# Mutating a nanobody against a bacterial divalent cation tolerance protein

The starting design is a 125-residue nanobody that sits against its target, a bacterial periplasmic divalent cation tolerance protein, mainly through its CDR2 and CDR3 loops. Nothing here was tested at the bench: every structure and every effect on binding comes from a model.

Target sequence: MSSPPPLRLLFSTCPDPASAARIAQVLVEERLAACVSRLPGVHATYRWQDVVEQAEEVLLLIKTAADRIPALQQRLCELHPFDLPELIELEVAGGLPAYLQWVYAETREEP

Starting nanobody: DVQLVESGGGLVQPGGSLRLSCAASGRTSDLLTYGWFRQAPGKAREFVVAITPFGITYDAVSLEGRFTISRDNAKNTVYLQINSLRPEDTAVYYCASFLSGYKGRLDVPKDYDYWGQGTLVTVSS

Residues are numbered sequentially along each chain, without an antibody numbering scheme.

The binder's T33, S100, G101 and G104 all hydrogen-bond to D83, in a loop of the target. Binder K103 and R105 form salt bridges with target E57 and D16, respectively. Binder F98 lies against target W48, while binder I56 and Y58 cover the target's stretch from C77 to P81. All mutations are in the binder, and each variant is made from, and compared with, the best design so far.

## T52S + F98R + Y102A

What happens when CDR2 loses a methyl group and CDR3 trades two aromatics for arginine and alanine? The set is predicted to be tolerated, with no real change, so the starting design stays. R98 keeps the contact with target W48 and adds a salt bridge to D83. S52, like threonine, only grazes D83. A102 rests against target L84, where tyrosine brushed Y46, W48, L84 and E86.

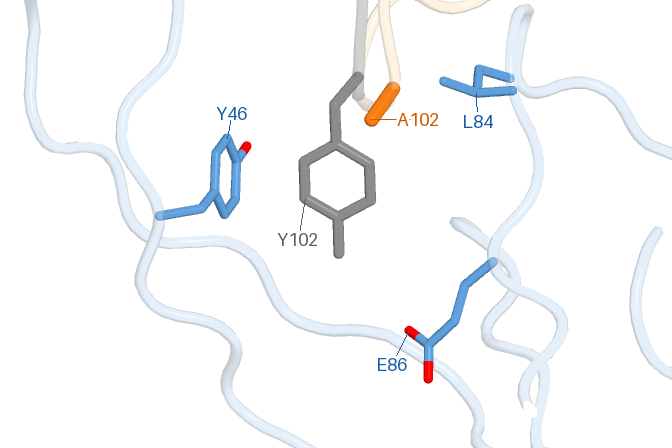
Y102A beside target Y46, L84 and E86, with the old side chain gray, the new one orange and the target's residues blue. In every panel, a dashed line is a polar contact in that particular model; the description keeps to bonds found in a majority of the models.

## L106Q + D111E

How does CDR3 respond to a polar residue at 106 and a longer acid at 111? This variant is predicted to bind far worse, and the model cannot place it reliably. L106 lay against target P81, F82 and D83, whereas D111 only skimmed W48 and Q49. Losing the leucine's nonpolar contact is a plausible cause, but the two mutations are not separated.

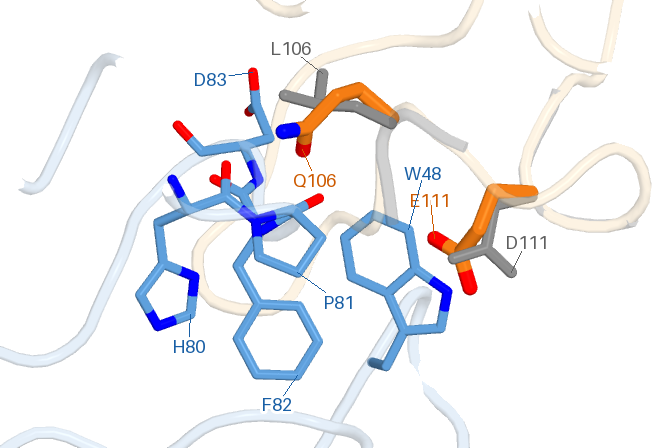
L106Q + D111E laid onto the earlier design's pose, with target W48 and H80 through D83.

## T33S + F98L + D111G

What comes of shrinking one CDR1 residue and two in CDR3? The predicted effect is negative, and the binding position becomes uncertain. T33 hydrogen-bonded to target D83, and F98 touched both D83 and W48. Serine keeps a hydroxyl but is less constrained, leucine lacks the flat ring, and glycine loosens the backbone. Any of these could contribute.

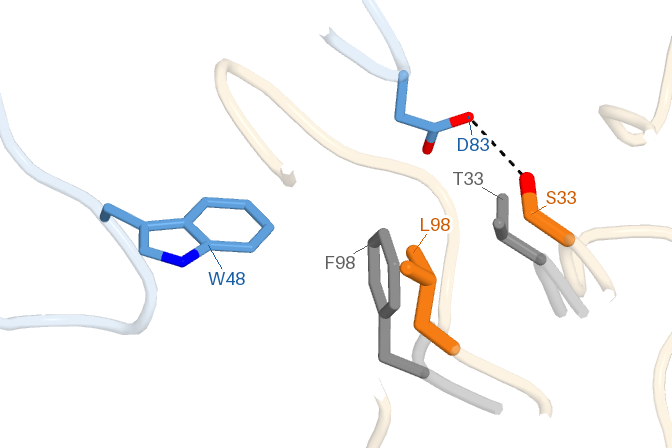
T33S and F98L with target W48 and D83.

## Y58L + F98R

What if leucine replaces a CDR2 tyrosine while arginine enters CDR3? The result is a large predicted loss, with no dependable pose. Y58 covered target L79, H80 and P81, and F98 met W48 and D83. Removing rings from two parts of the interface may cost too much contact in this design.

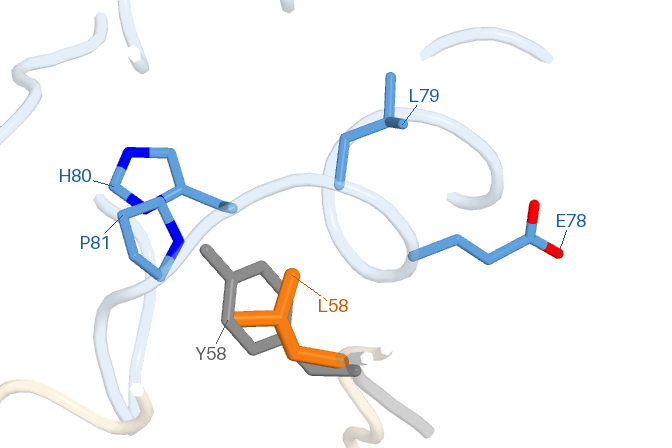
Y58L with target E78, L79, H80 and P81.

## F98R

What does this CDR3 arginine do alone? It is predicted to be harmless but no improvement, and the starting design remains. R98 forms a salt bridge with target D83, but the phenylalanine's contact with W48 goes, as does binder G101's backbone hydrogen bond to D83. The gains and losses appear to cancel.

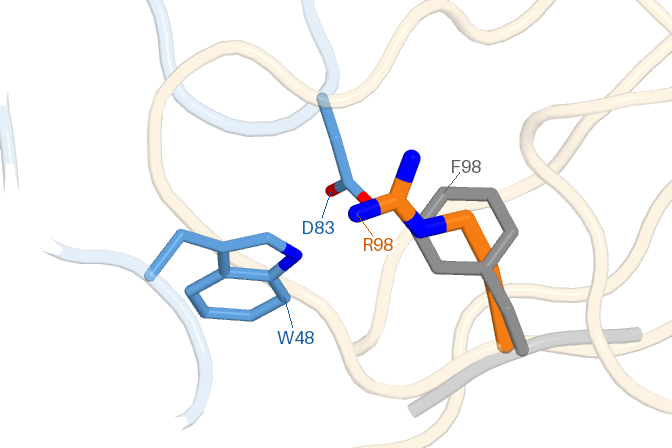
F98R with target W48 and D83.

## T52D

How does an acid fare at this CDR2 position? It is predicted to be damaging. Threonine made only glancing contact with target D83, and aspartate now brings a negative charge close to that residue. Repulsion between the two carboxylates is the likely reason.

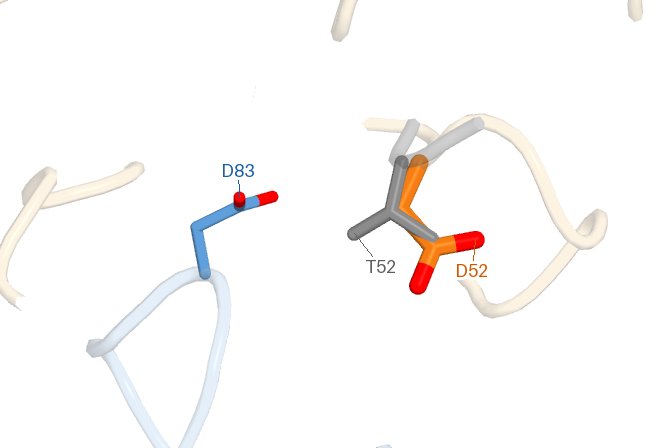
T52D with target D83.

## T33S + Y102W + D107E

What do three chemically conservative swaps in CDR1 and CDR3 add up to? They are predicted to be harmful, leaving the pose in doubt. T33 bonded to target D83, while Y102 lightly touched the patch around Y46 and W48, and D107 brushed P81. Tryptophan may be too bulky here, although T33S has now appeared in two losing variants and is also suspect.

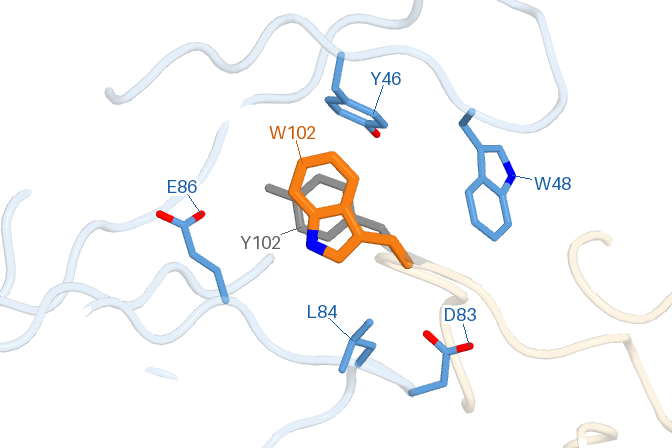
Y102W with target Y46, W48, D83, L84 and E86.

## K103Q + D107G

What follows from removing a positive and a negative charge from CDR3? The predicted effect is strongly negative, and no trustworthy pose emerges. K103 ran along target Y46 and F82 and paired with E57, a salt bridge that neutral glutamine cannot make. That seems likelier to matter than D107's faint contact with P81, though glycine could also unsettle the loop.

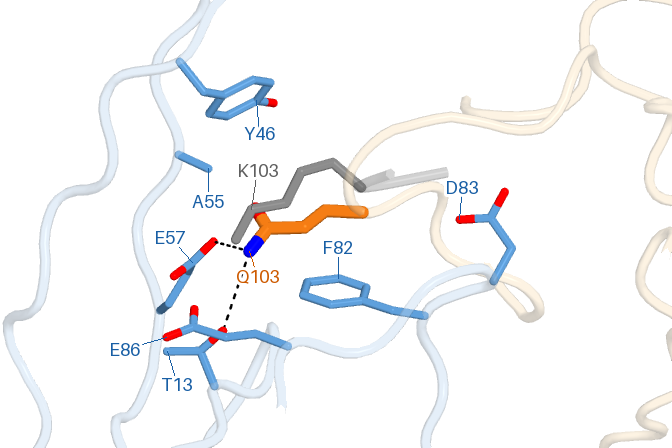
K103Q with target residues including Y46, E57 and F82.

## T52S + F98R + Y102L

What if the first combination is repeated with leucine at 102? This variant is predicted to bind better and becomes the best design so far, carrying all three mutations forward.

Where tyrosine made light contact, L102 nestles against target Y46, W48 and L84 and forms a backbone hydrogen bond with L84. S52 now bonds to the backbone of target D83, and R98 pairs with its charge. Binder F54 also settles against W48, D83 and L84. Only position 102 differs from the alanine version, so leucine makes the difference in this setting, probably by filling a hydrophobic patch that alanine is too short to cover.

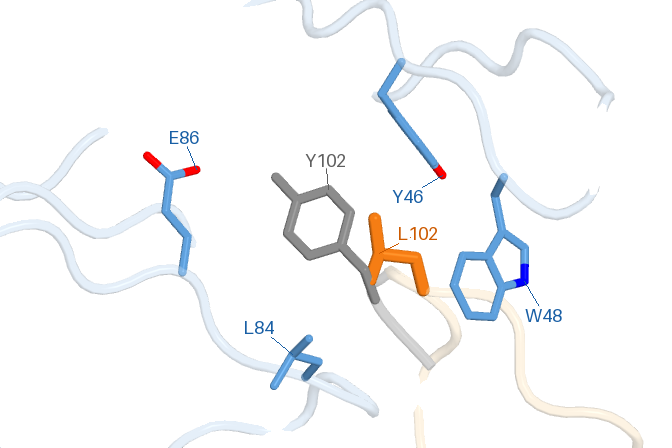
Y102L with target Y46, W48, L84 and E86.

## F54Y + R98Y + K110E

How do tyrosines in CDR2 and CDR3 work alongside a charge reversal? Together they are predicted to be highly damaging. Of F54's target partners, W48, D83 and L84, tyrosine keeps only L84. Y98 offers D83 a hydrogen bond in place of a salt bridge, and binder T33 and L102 lose their hydrogen bonds to D83 and L84. Position 110 has no lasting contact in either form. The weakening around D83 may explain the loss, but no single mutation can be blamed.

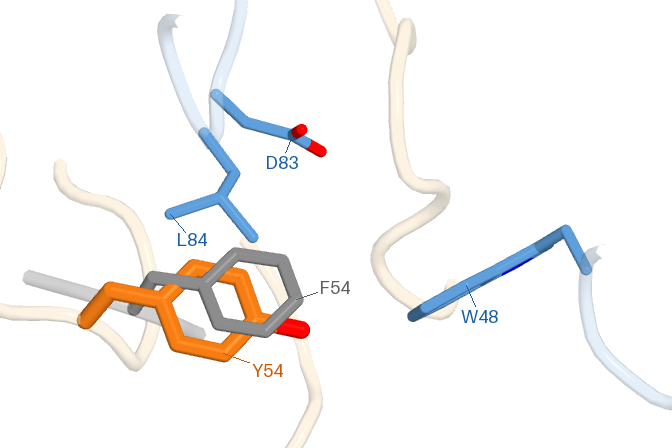
F54Y with target W48, D83 and L84.

## T57N + R105N + L106V

What happens with two asparagines and a valine spread over CDR2 and CDR3? The design is predicted to bind much worse and has no reliable placement. R105 lay against target P15 and paired with D16, and asparagine lacks both its reach and its charge. Valine may also fit target P81 through D83 less well than leucine did. T57 had only slight contact with C77 and E78.

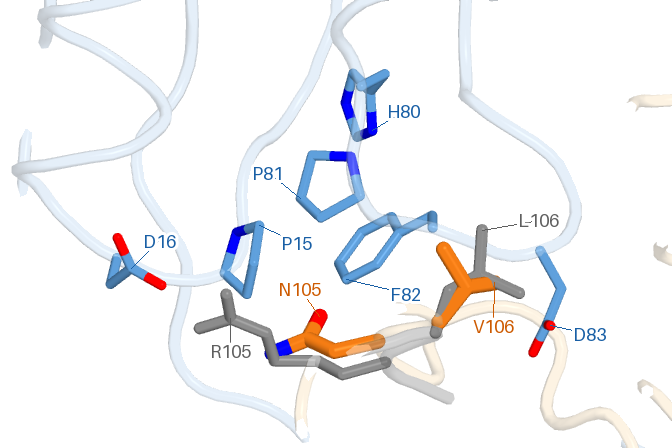
L106V and R105N with target P15, D16 and H80 through D83.

## K103M

Can an uncharged chain of similar shape stand in for this CDR3 lysine? The swap brings a large predicted loss, and the pose becomes unreliable. Methionine could in principle lie along target Y46 and F82 as lysine did, but it cannot form the salt bridge with E57. With the earlier glutamine variant, this suggests that the positive charge matters.

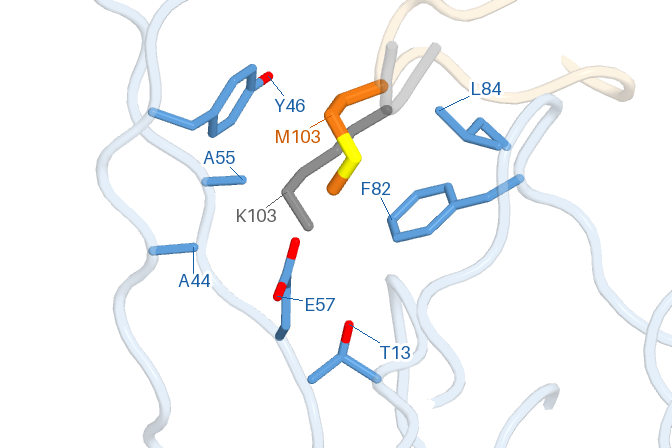
K103M with target residues including Y46, E57 and F82.

## Y58L

How does this CDR2 leucine behave in the current design? It is predicted to be advantageous and joins the best design so far. L58 keeps the tyrosine's contacts with target L79 and P81, both suitable nonpolar partners, and gives up H80. Binder S100 and L102 each lose a hydrogen bond, so the contacts do not readily explain the gain.

The earlier Y58L + F98R variant was a large predicted loss, and it differs from this one only in lacking S52 and L102. A mutation's value can evidently depend on the rest of the binder.

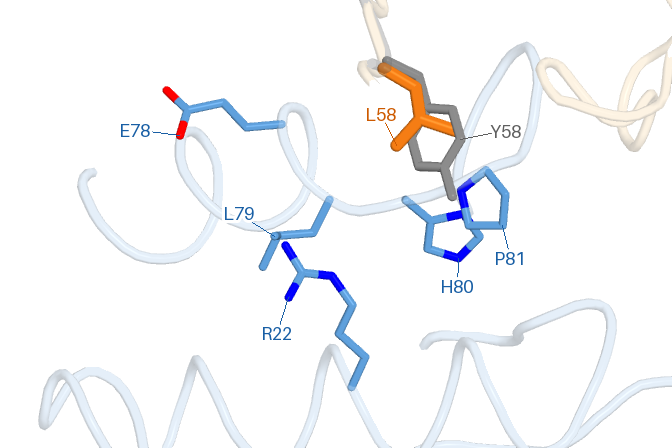
Y58L with target R22 and E78 through P81.

## S52E

What does a longer acid do at this CDR2 position? It is predicted to be very harmful, with no convincing pose. S52 sat against target D83 and hydrogen-bonded to its backbone. Glutamate removes that hydroxyl and probably both crowds and repels D83, in keeping with the result for aspartate.

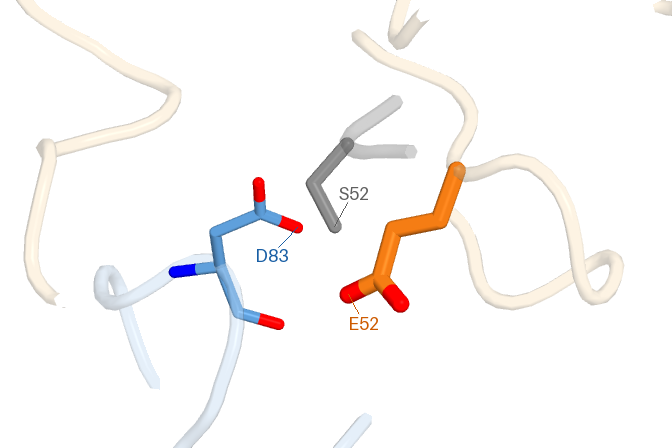
S52E with target D83.

## F54G + G104R + R105Y

What if CDR2 loses a ring while CDR3 gains bulk? The predicted effect is sharply negative, and the model finds no secure placement. F54 covered target W48, D83 and L84, which glycine cannot do. G104 bonded backbone to backbone with D83, an approach that arginine may obstruct. Tyrosine cannot keep R105's salt bridge to D16. Each is a credible cause.

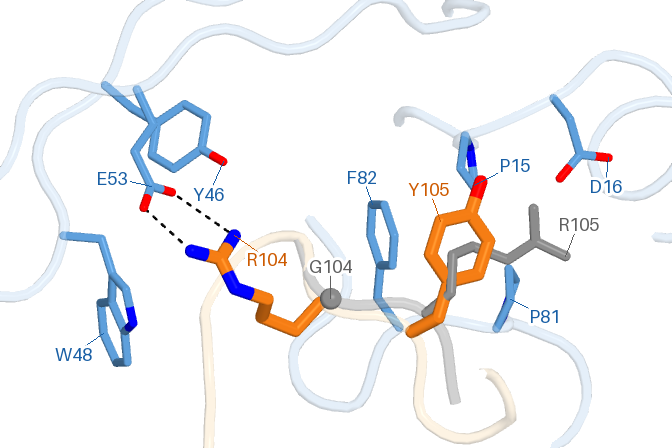
R105Y and G104R with target residues including P15, D16, P81 and F82.

## R105K

Is one positive residue equivalent to another at this CDR3 position? Lysine is predicted to bind worse. It still touches target P15 and F82 but loses the salt bridge to D16 and the contact with P81, even as binder L102 regains its backbone bond to L84. Arginine's longer reach and broad charged tip probably suit D16 better.

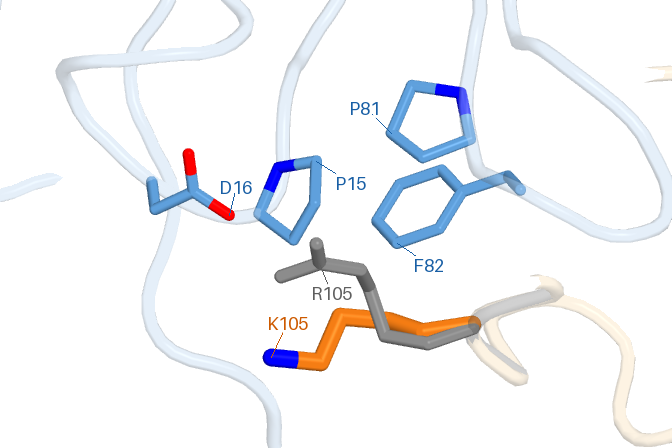
R105K with target P15, D16, P81 and F82.

## P53G + L106K

What comes of a flexible glycine in CDR2 and another lysine in CDR3? The pair is predicted to be helpful, and both mutations enter the best design so far. K106 keeps the backbone hydrogen bond to target P81 and replaces leucine's nonpolar contacts with P81 and F82 by hydrogen bonds to the backbone of H80 and F82. Backbone carbonyls are natural partners for lysine's amino group. Position 53 has no persistent target contact before or after, but glycine could let CDR2 adjust, so neither mutation earns the credit alone.

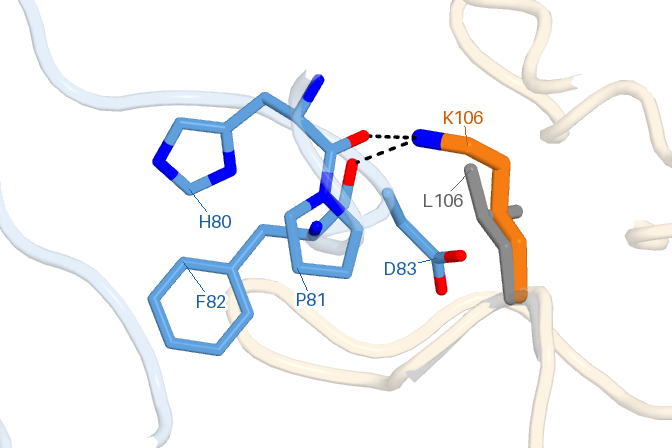
L106K with target H80, P81, F82 and D83.

## S52R + I56F + R105Y

How do two larger CDR2 side chains combine with a CDR3 tyrosine? The outcome is a large predicted loss, with the pose unresolved. Arginine could complement target D83's charge but may not fit where S52 bonded to its backbone. Phenylalanine may crowd I56's place against C77 and P85, and tyrosine again removes the charge that paired with D16. Their separate effects are unknown.

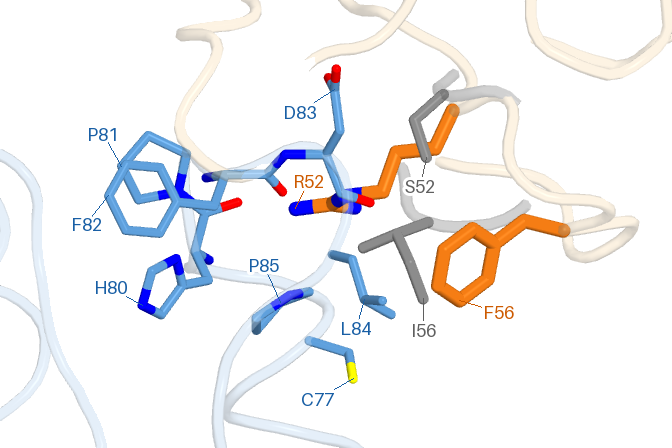
I56F and S52R laid onto the earlier design's pose, with target residues including C77, D83 and P85.

## What this target wants from a binder

The best design overall carries T52S + P53G + Y58L + F98R + Y102L + L106K. It is predicted to bind far better than the starting design, and its interface is modelled with confidence.

Final nanobody: DVQLVESGGGLVQPGGSLRLSCAASGRTSDLLTYGWFRQAPGKAREFVVAISGFGITLDAVSLEGRFTISRDNAKNTVYLQINSLRPEDTAVYYCASRLSGLKGRKDVPKDYDYWGQGTLVTVSS

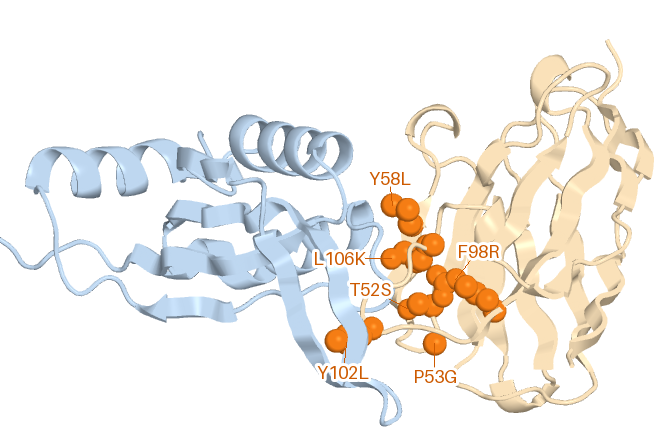
The final complex, with the target pale blue, the binder pale orange and side chains that differ from the start as orange spheres.

The predictions favor surrounding target D83 with hydrogen-bonding partners: the binder's small T33 and S52 and the backbones of G101 and G104. Binder R98 adds a salt bridge there, though it brings no predicted gain alone. They also favor lysine at binder 103 for target E57 and arginine at 105 for target D16. Lysine at 106, which arrived together with G53, suits the target's backbone from H80 to F82.

For the nonpolar surfaces, the predictions favor leucine at binder 102 against target Y46, W48 and L84, with F54 sharing that patch. Binder I56 covers target C77 and P85, and leucine at 58 suits target L79 and P81 once S52 and L102 are present.

The clearest things to avoid, according to the predictions, are an acid at binder 52, loss of the charge at 103, and replacement of R105, even by lysine. Bulky residues at 52, 56 and 104, and tryptophan at 102, also look unfavorable, but they appeared only in combinations and remain less certain.